Engineer: The target is the beta subunit of an aromatic-ring-hydroxylating dioxygenase from Actinomycetes, or possibly one domain of it: MTEVERNGAAETDIPDRERESVPREEVLRLLHRACTTLDERRYRHWIDLFAQNGRYIAISLENFENGWPLAVIDDNRSSMLDRAEMIEKYWSIEPSRTRRMVSNVEIDVAEPNLLKVRSAFVVYVTNSVGQVEIQATGTYYDEICHTDRWRFLRRTAVHDNDLLTHPVTYPL

The starting design is an 80-residue minibinder: MDVIEKLISKIKNERRKEKAKKKLKALKEFKDDPKIARQILENLIWEIAIGLVAWGIETPDEVEEIFNELVKNDFKIKKK

Computed backbone of the complex, before any changes:
């Protein structure tokens, strides 16, 4: 069958291929990695999905409509790392297991290397007796930027349910 | 409040310290709205707890003891 291209110049002309449509496959890959890294308890791998100046916000729908000072989580990278330390040392996730589903993905190109992405999410949890319950539903509002790859510049998780009764230590 | 201000001053992560200060200011501003004040207080307590425990400045037990008094129980760092 086919033989391979020689290197010659470069493999650097791939980025110029995005002339018309959004990079849907790459966006979906990123969104799915965010789900799987959290579900698999690989929290530091989840942090690596963010740009160095990245930001994660979790906020209830009610508080989202009334103002940012009431966000449940509002972390830059250094704050994410603090939370990772807390999660790794002190949280047991053995009795509860999460499964995140993301869907209804809508992608807008703001600039060639900056996408605005909106999606729906559900976080299922399986408790210690094997019952599956819904922990949260909501909308992700993402700004995704390209440097060496597509990364979250910002993820805002707006959850429909009341978080006042829930753990505020783990990202949605 | 004096206890909370002292705990905030011990936070090493500067962004987290500034967020805690802003939440404390918001708590004072909304003290007469019980629903909003409780939301702010719970978020503030967790901001402080992460900032102190993640850096080894306080232990989980010490932070839990202080904040259980303020919130009247139910504050736990370890998940069961």
């Amino acid at each position: 069958m086919t033989e391979v291209e020689r290197n010659g110049a470069a493999e650097t002309d791939i980025p110029d291929r995005e002339r018309e449509s959004v990079p849907r496959e790459e966006v979906l890959r990123l969104l799915h990695r965010a789900c799987t890294t959290l579900d698999e308890r690989r929290y530091r791998h989840w942090i690596d999905l963010f740009a160095q100046n990245g930001r994660y916000i979790a906020i209830s729908l009610e508080n989202f409509e009334n103002g940012w000072p009431l966000a449940v989580i509002d972390d830059n990278r250094s704050s994410m790392l603090d939370r990772a330390e807390m999660i790794e040392k002190y949280w047991s996730i053995e009795p509860s297991r999460t499964r995140r589903m993301v869907s209804n993905v809508e992608i807008d190109v703001a600039e060639p290397n900056l996408l605005k992405v909106r999606s729906a999410f559900v976080v299922y949890v399986t408790n210690s007796v094997g019952q599956v319950e819904i922990q949260a539903t909501g909308t992700y509002y993402d700004e995704i930027c390209h440097t060496d790859r597509w990364r979250f510049l910002r993820r805002t998780a707006v959850h429909d349910n009341d978080l006042l009764t829930h753990p505020v230590t783990y990202p949605l | 409040m004096d206890v909370i201000e002292k705990l905030i001053s011990k936070i090493k992560n500067e962004r987290r310290k500034e967020k805690a200060k802003k939440k404390l200011k918001a708590l004072k501003e909304f003290k007469d709205d019980p629903k909003i004040a409780r939301q702010i207080l719970e978020n503030l307590i967790w901001e402080i707890a992460i900032g102190l425990v993640a850096w080894g400045i306080e232990t989980p037990d010490e932070v839990e003891e202080i904040f259980n008094e303020l919130v009247k129980n139910d504050f736990k760092i370890k998940k069961k």

How does it sit?

Analyst: The binder's third helix lays W46, I50 and V53 against target M86. From its second helix, R15 forms a salt bridge with target D74, while R16 and K19 pair with target D75. All structures and effects here are computed, not measured, and real binding may differ.

Engineer: With that as the current lead, what does the replacement E42L do?

Analyst: It is predicted to destabilize the complex. Binder E42 only grazes target L164, yet with leucine the binder has no reliable placement. So faint a contact doesn't explain the loss.

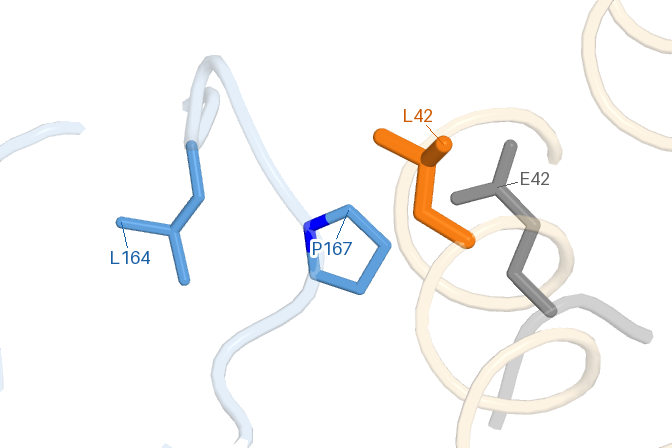
E42L near target L164 and P167, with the old side chain gray, the new one orange and target residues blue. These views use one predicted model apiece and draw its polar contacts as dashes; the discussion ignores those that don't recur across predictions.

Engineer: What about R15L+N43V+I50W?

Analyst: A less stable complex is predicted, with an uncertain pose. Leucine cannot keep the salt bridge to target D74, valine alters a contact with target V72, and tryptophan may crowd target D82, R83 and M86. Any could be responsible.

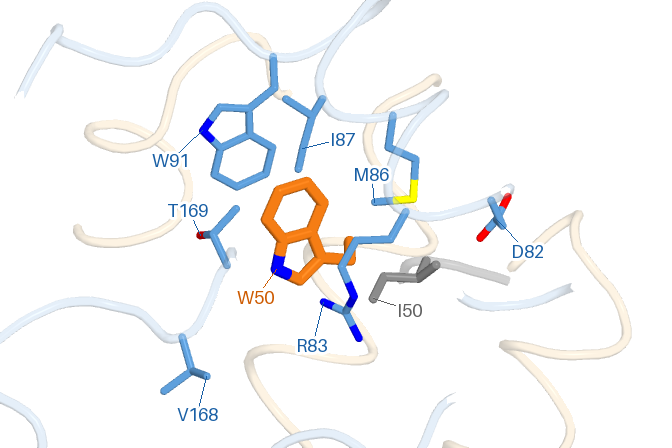
I50W among target D82, R83, M86 and W91.

Engineer: And E42M+I50K+I77M?

Analyst: This trial is expected to destabilize the complex too. No clear pose emerges, but lysine may fit poorly where isoleucine meets target M86 and R83. Binder I77, against target Y90, and E42 also change, so the cause stays open.

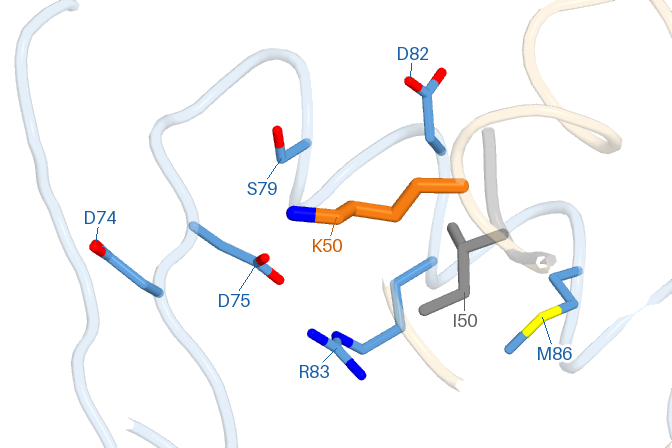
I50K near target D82, R83 and M86.

Engineer: How does R15L+K23L+I50D fare?

Analyst: Predicted stability falls, and the placement is doubtful. Binder K23 only brushes target A71, so likelier causes are losing the bridge to target D74 or putting an acid beside target D82.

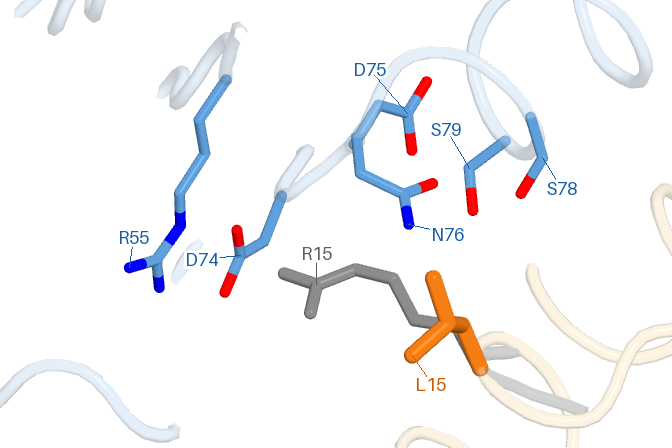
R15L overlaid on the earlier pose, near target R55, D74 and N76.

Engineer: What does I50E do alone?

Analyst: It is predicted to destabilize the complex, leaving no dependable pose. Isoleucine fits against target D82, R83 and M86, and glutamate plausibly suffers from burying a charge next to that aspartate.

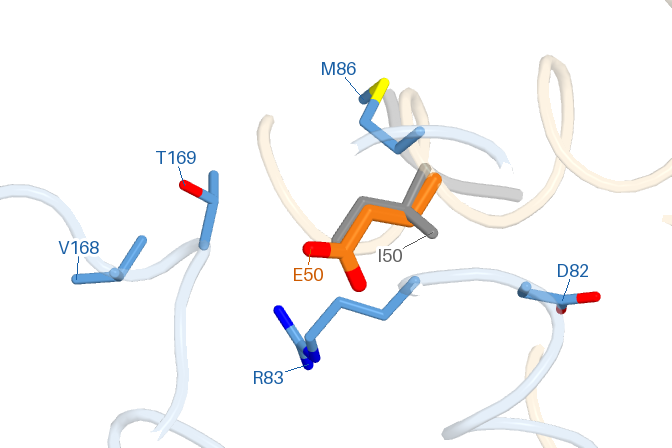
I50E overlaid on the earlier pose, beside target D82, R83 and M86.

Engineer: And R15K+I50Y+V53R?

Analyst: Together they destabilize the modelled complex, whose geometry becomes uncertain. Lysine keeps the charge at binder position 15, but tyrosine and arginine may be too large or polar for the surface around target M86 and Y90.

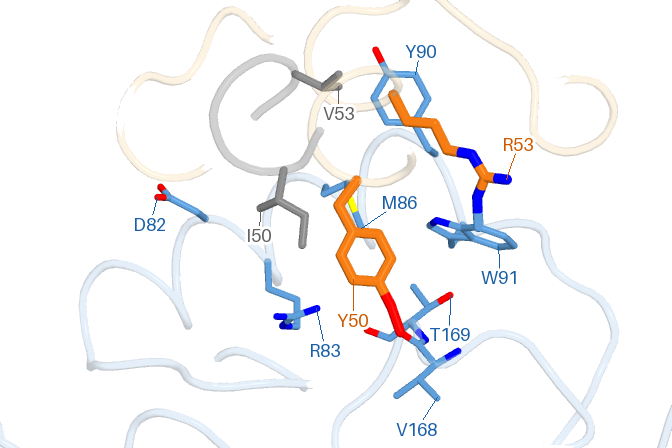
I50Y+V53R near target D82, M86, Y90 and W91.

Engineer: What happens with N43D+W46T+K79L?

Analyst: Destabilization is predicted, without a trustworthy pose. Aspartate brings charge toward target V72, and threonine may cover too little of target M86 and T169, where tryptophan rests. Binder K79 hardly reaches the target, but the effects can't be separated.

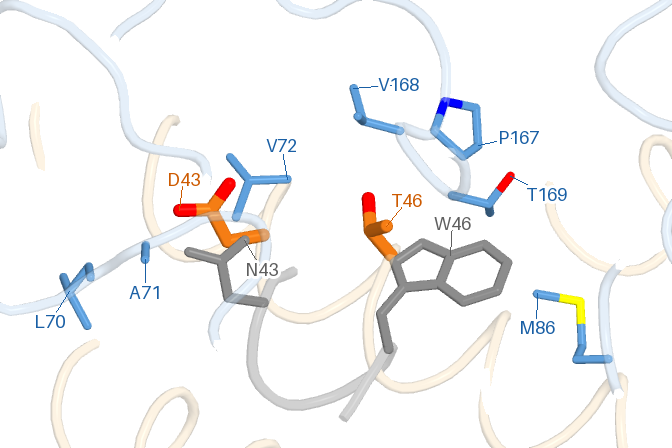
N43D+W46T near target V72, M86 and T169.

Engineer: What about K23H?

Analyst: The complex is expected to lose stability. Lysine just skims target A71, and the histidine variant can't be placed reliably, so the contacts offer no explanation.

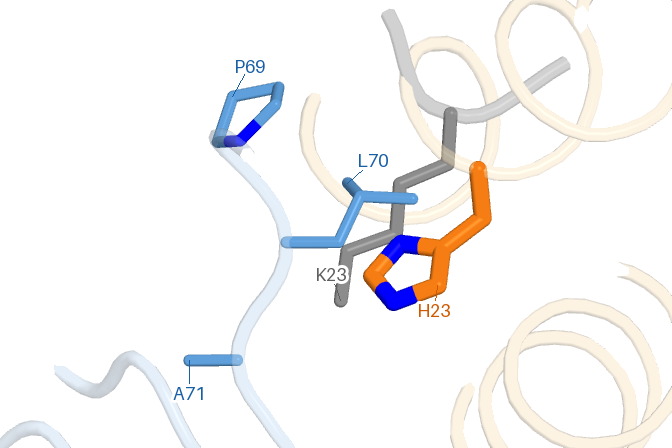
K23H beside target P69, L70 and A71.

Engineer: And K19R?

Analyst: That is predicted to destabilize the complex. Lysine hydrogen-bonds to the backbone of target D74 and pairs with target D75. Arginine keeps the charge, so its bulkier tip may be the problem, though the pose is too uncertain to tell.

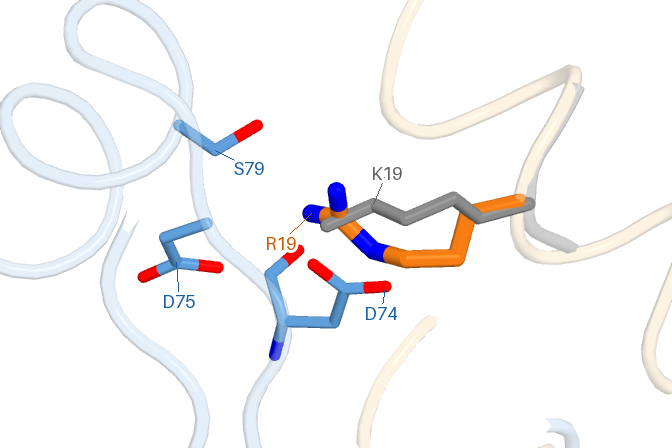
K19R overlaid on the earlier pose, near target D74, D75 and S79.

Engineer: How about N13Q+A54G+K78L?

Analyst: The computed complex is destabilized and its arrangement unclear. Glutamine may overshoot the hydrogen bonds from binder N13 to target S78 and D82. Glycine removes a methyl group touching target D82 and E85, and leucine alters a contact with target Y90. None is isolated.

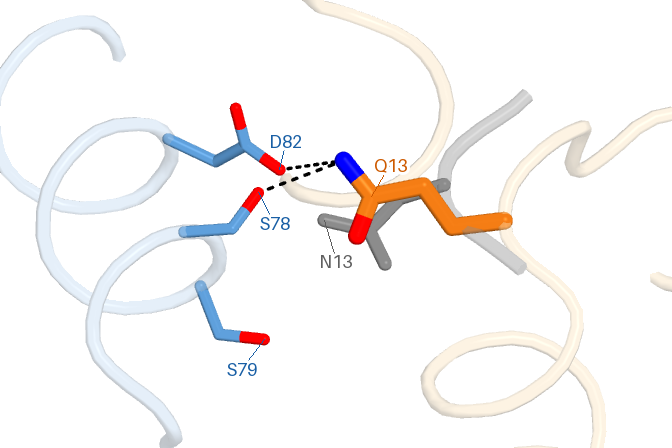
N13Q near target S78, S79 and D82.

Engineer: What does R15Q+I50L+A54H give?

Analyst: A predicted loss of stability, with no settled pose. Glutamine gives up the salt bridge to target D74, leucine reshapes the contact with target M86, and histidine may crowd target D82 and E85.

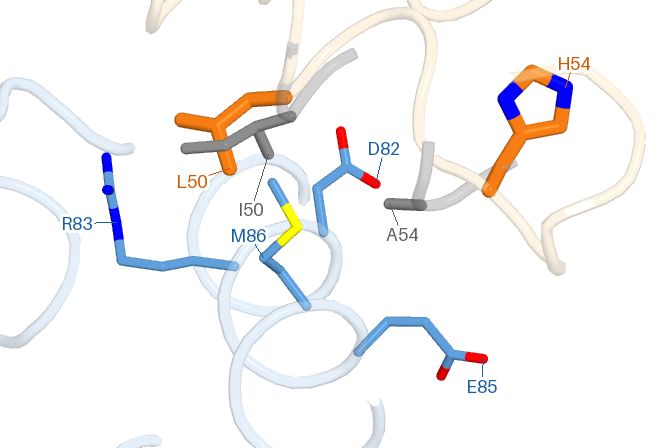
I50L+A54H overlaid on the earlier pose, beside target D82, E85 and M86.

Engineer: And P60Q?

Analyst: It is expected to destabilize the complex. Proline, in the binder's fourth helix, rests against target Y90. Flexible, polar glutamine probably replaces that ring contact poorly, although its placement is unresolved.

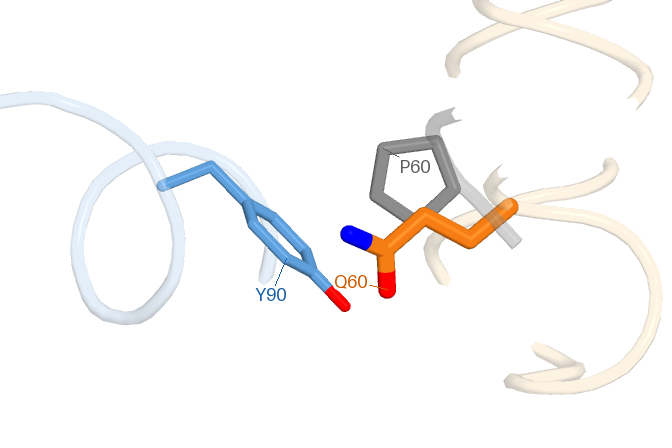
P60Q overlaid on the earlier pose, beside target Y90.

Engineer: What about R15N+K22R+I45R?

Analyst: This trial is predicted to stabilize the complex greatly and becomes the current lead. Binder R15 pairs with target D74 but sits near the positive target R55. Asparagine drops both interactions, still touches target N76 and hydrogen-bonds to target S79. Relief of repulsion may help, but R22 and R45 on the binder could contribute despite making no lasting contact.

Elsewhere, binder N13 adds contacts with target S78 and D82, and binder F30 meets target W68. Binder A54 and K78 lose touch with target D82 and Y90, respectively.

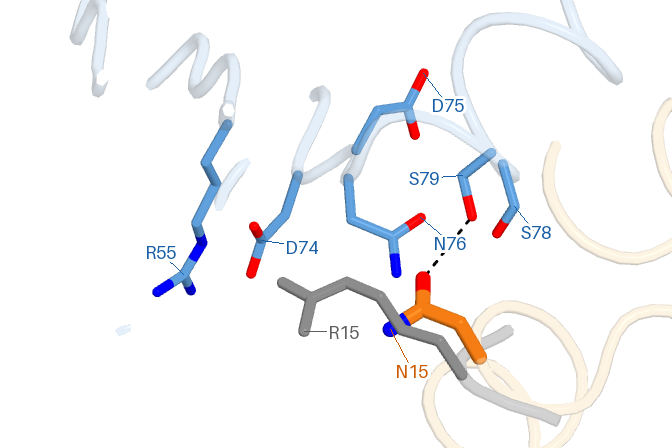
R15N among target R55, D74, N76 and S79.

Engineer: From there, what does K19N+W46I+K78E do?

Analyst: It stabilizes the predicted complex further, and all three replacements carry forward. Binder N19 keeps the backbone hydrogen bond to target D74 without the salt bridge to target D75. In the preceding design, tryptophan touches target W91, P167, V168 and T169, and isoleucine retains all but V168. Binder position 78 stays out of steady contact.

The pose also shifts. Binder N15 gains hydrogen bonds to target R55 and the D74 backbone, while binder N13 trades its recent gains for one to target S79. The benefit may come from this reseating.

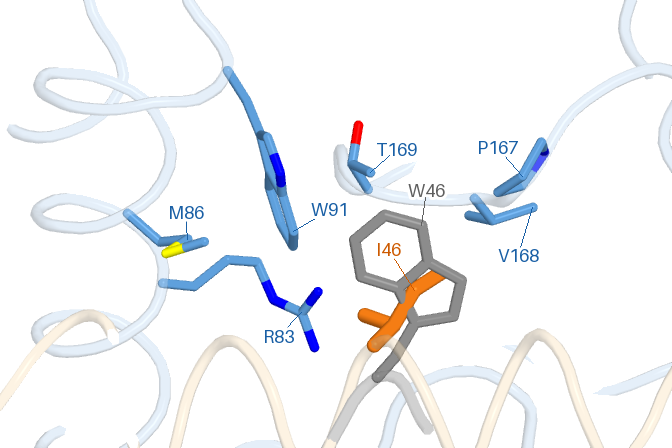
W46I near target W91, P167, V168 and T169.

Engineer: And A54V?

Analyst: Stabilization is predicted, making this the current lead. Alanine touches only target E85, whereas valine also reaches target D82 and M86. Filling that space apparently outweighs the packing lost between binder R16 and target S79, and between binder W55 and target D82.

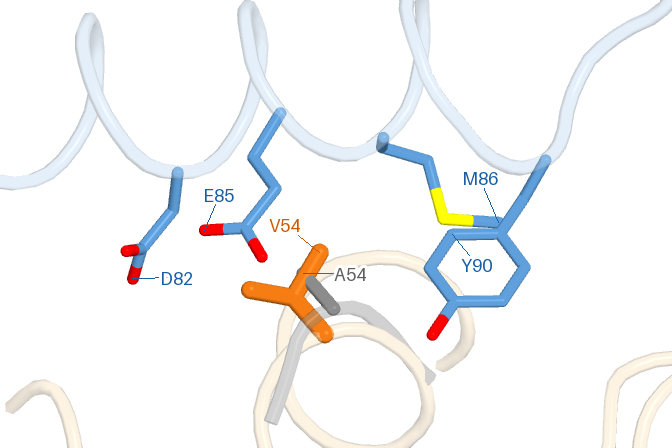
A54V beside target D82, E85 and M86.

Engineer: What does I36K change?

Analyst: Predicted stability is about the same, so the current lead stays. Isoleucine has no persistent contact, while lysine forms a salt bridge with target E62. Such a pair may gain little over interacting with water.

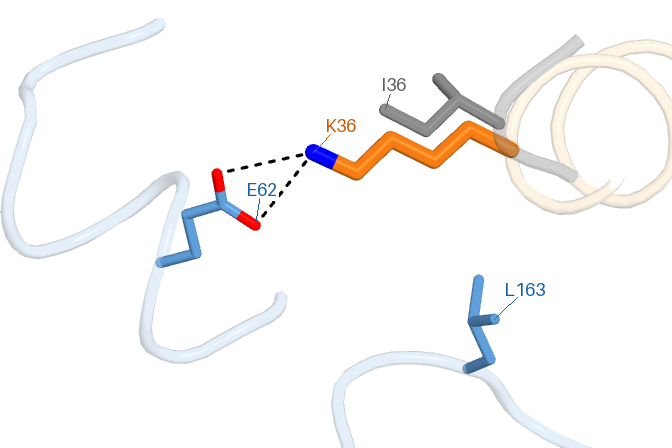
I36K near target E62 and L163.

Engineer: And E29M+I40L+V54H?

Analyst: That is predicted to destabilize the complex severely. Methionine loses only a faint contact with target W68, and leucine still meets target L70. Histidine hydrogen-bonds to target D82 and E85 but loses valine's packing against target D82 and M86. Binder W55 also loses its hydrogen bond to target D82, while binder P60 gains contact with target M86. V54H is the likeliest cause, though it isn't tested alone.

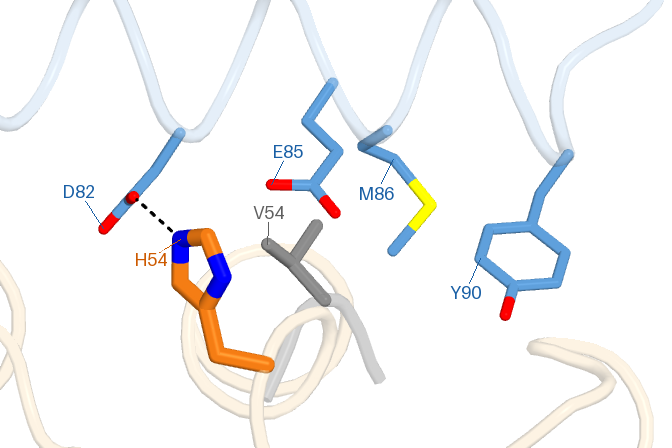
V54H beside target D82, E85 and M86.

Engineer: Which design is best overall?

Analyst: The one carrying R15N+K19N+K22R+I45R+W46I+A54V+K78E, with a confidently modelled interface and far greater predicted stability than the start: MDVIEKLISKIKNENRKENAKRKLKALKEFKDDPKIARQILENLRIEIAIGLVVWGIETPDEVEEIFNELVKNDFKIEKK

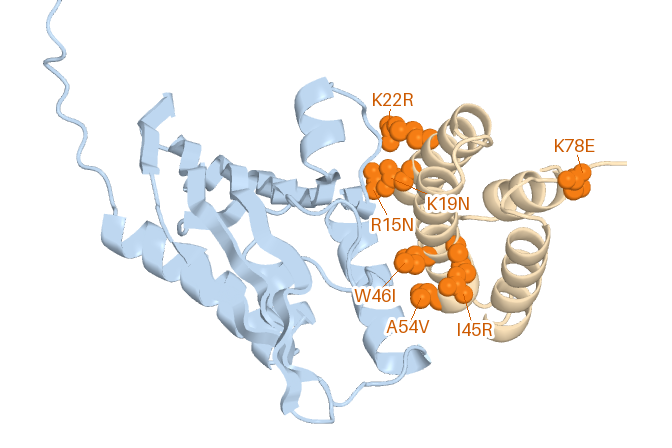
The whole final complex, with the target pale blue, the binder pale orange and side chains that differ from the start as orange spheres.

Engineer: What does this target want from a binder?

Analyst: The predictions favor compact hydrophobic side chains over target M86, Y90 and W91, supplied by binder I46, I50, V53, V54 and P60. Binder K23, A26 and I40 cover target L70.

They also favor short, neutral hydrogen-bonding groups at binder N13, N15 and N19, facing target R55, D74, S78, S79 and D82, although N15 and N19 arrive alongside other replacements. Binder R16 keeps a salt bridge to target D75, and binder W55 a hydrogen bond to target D82.

On the binder, they disfavor charge at position 50, arginine at 19, histidine at 23, leucine at 42 and glutamine at 60. Less certainly, they argue against large rings at 50 or 54, where a snug aliphatic side chain is preferred.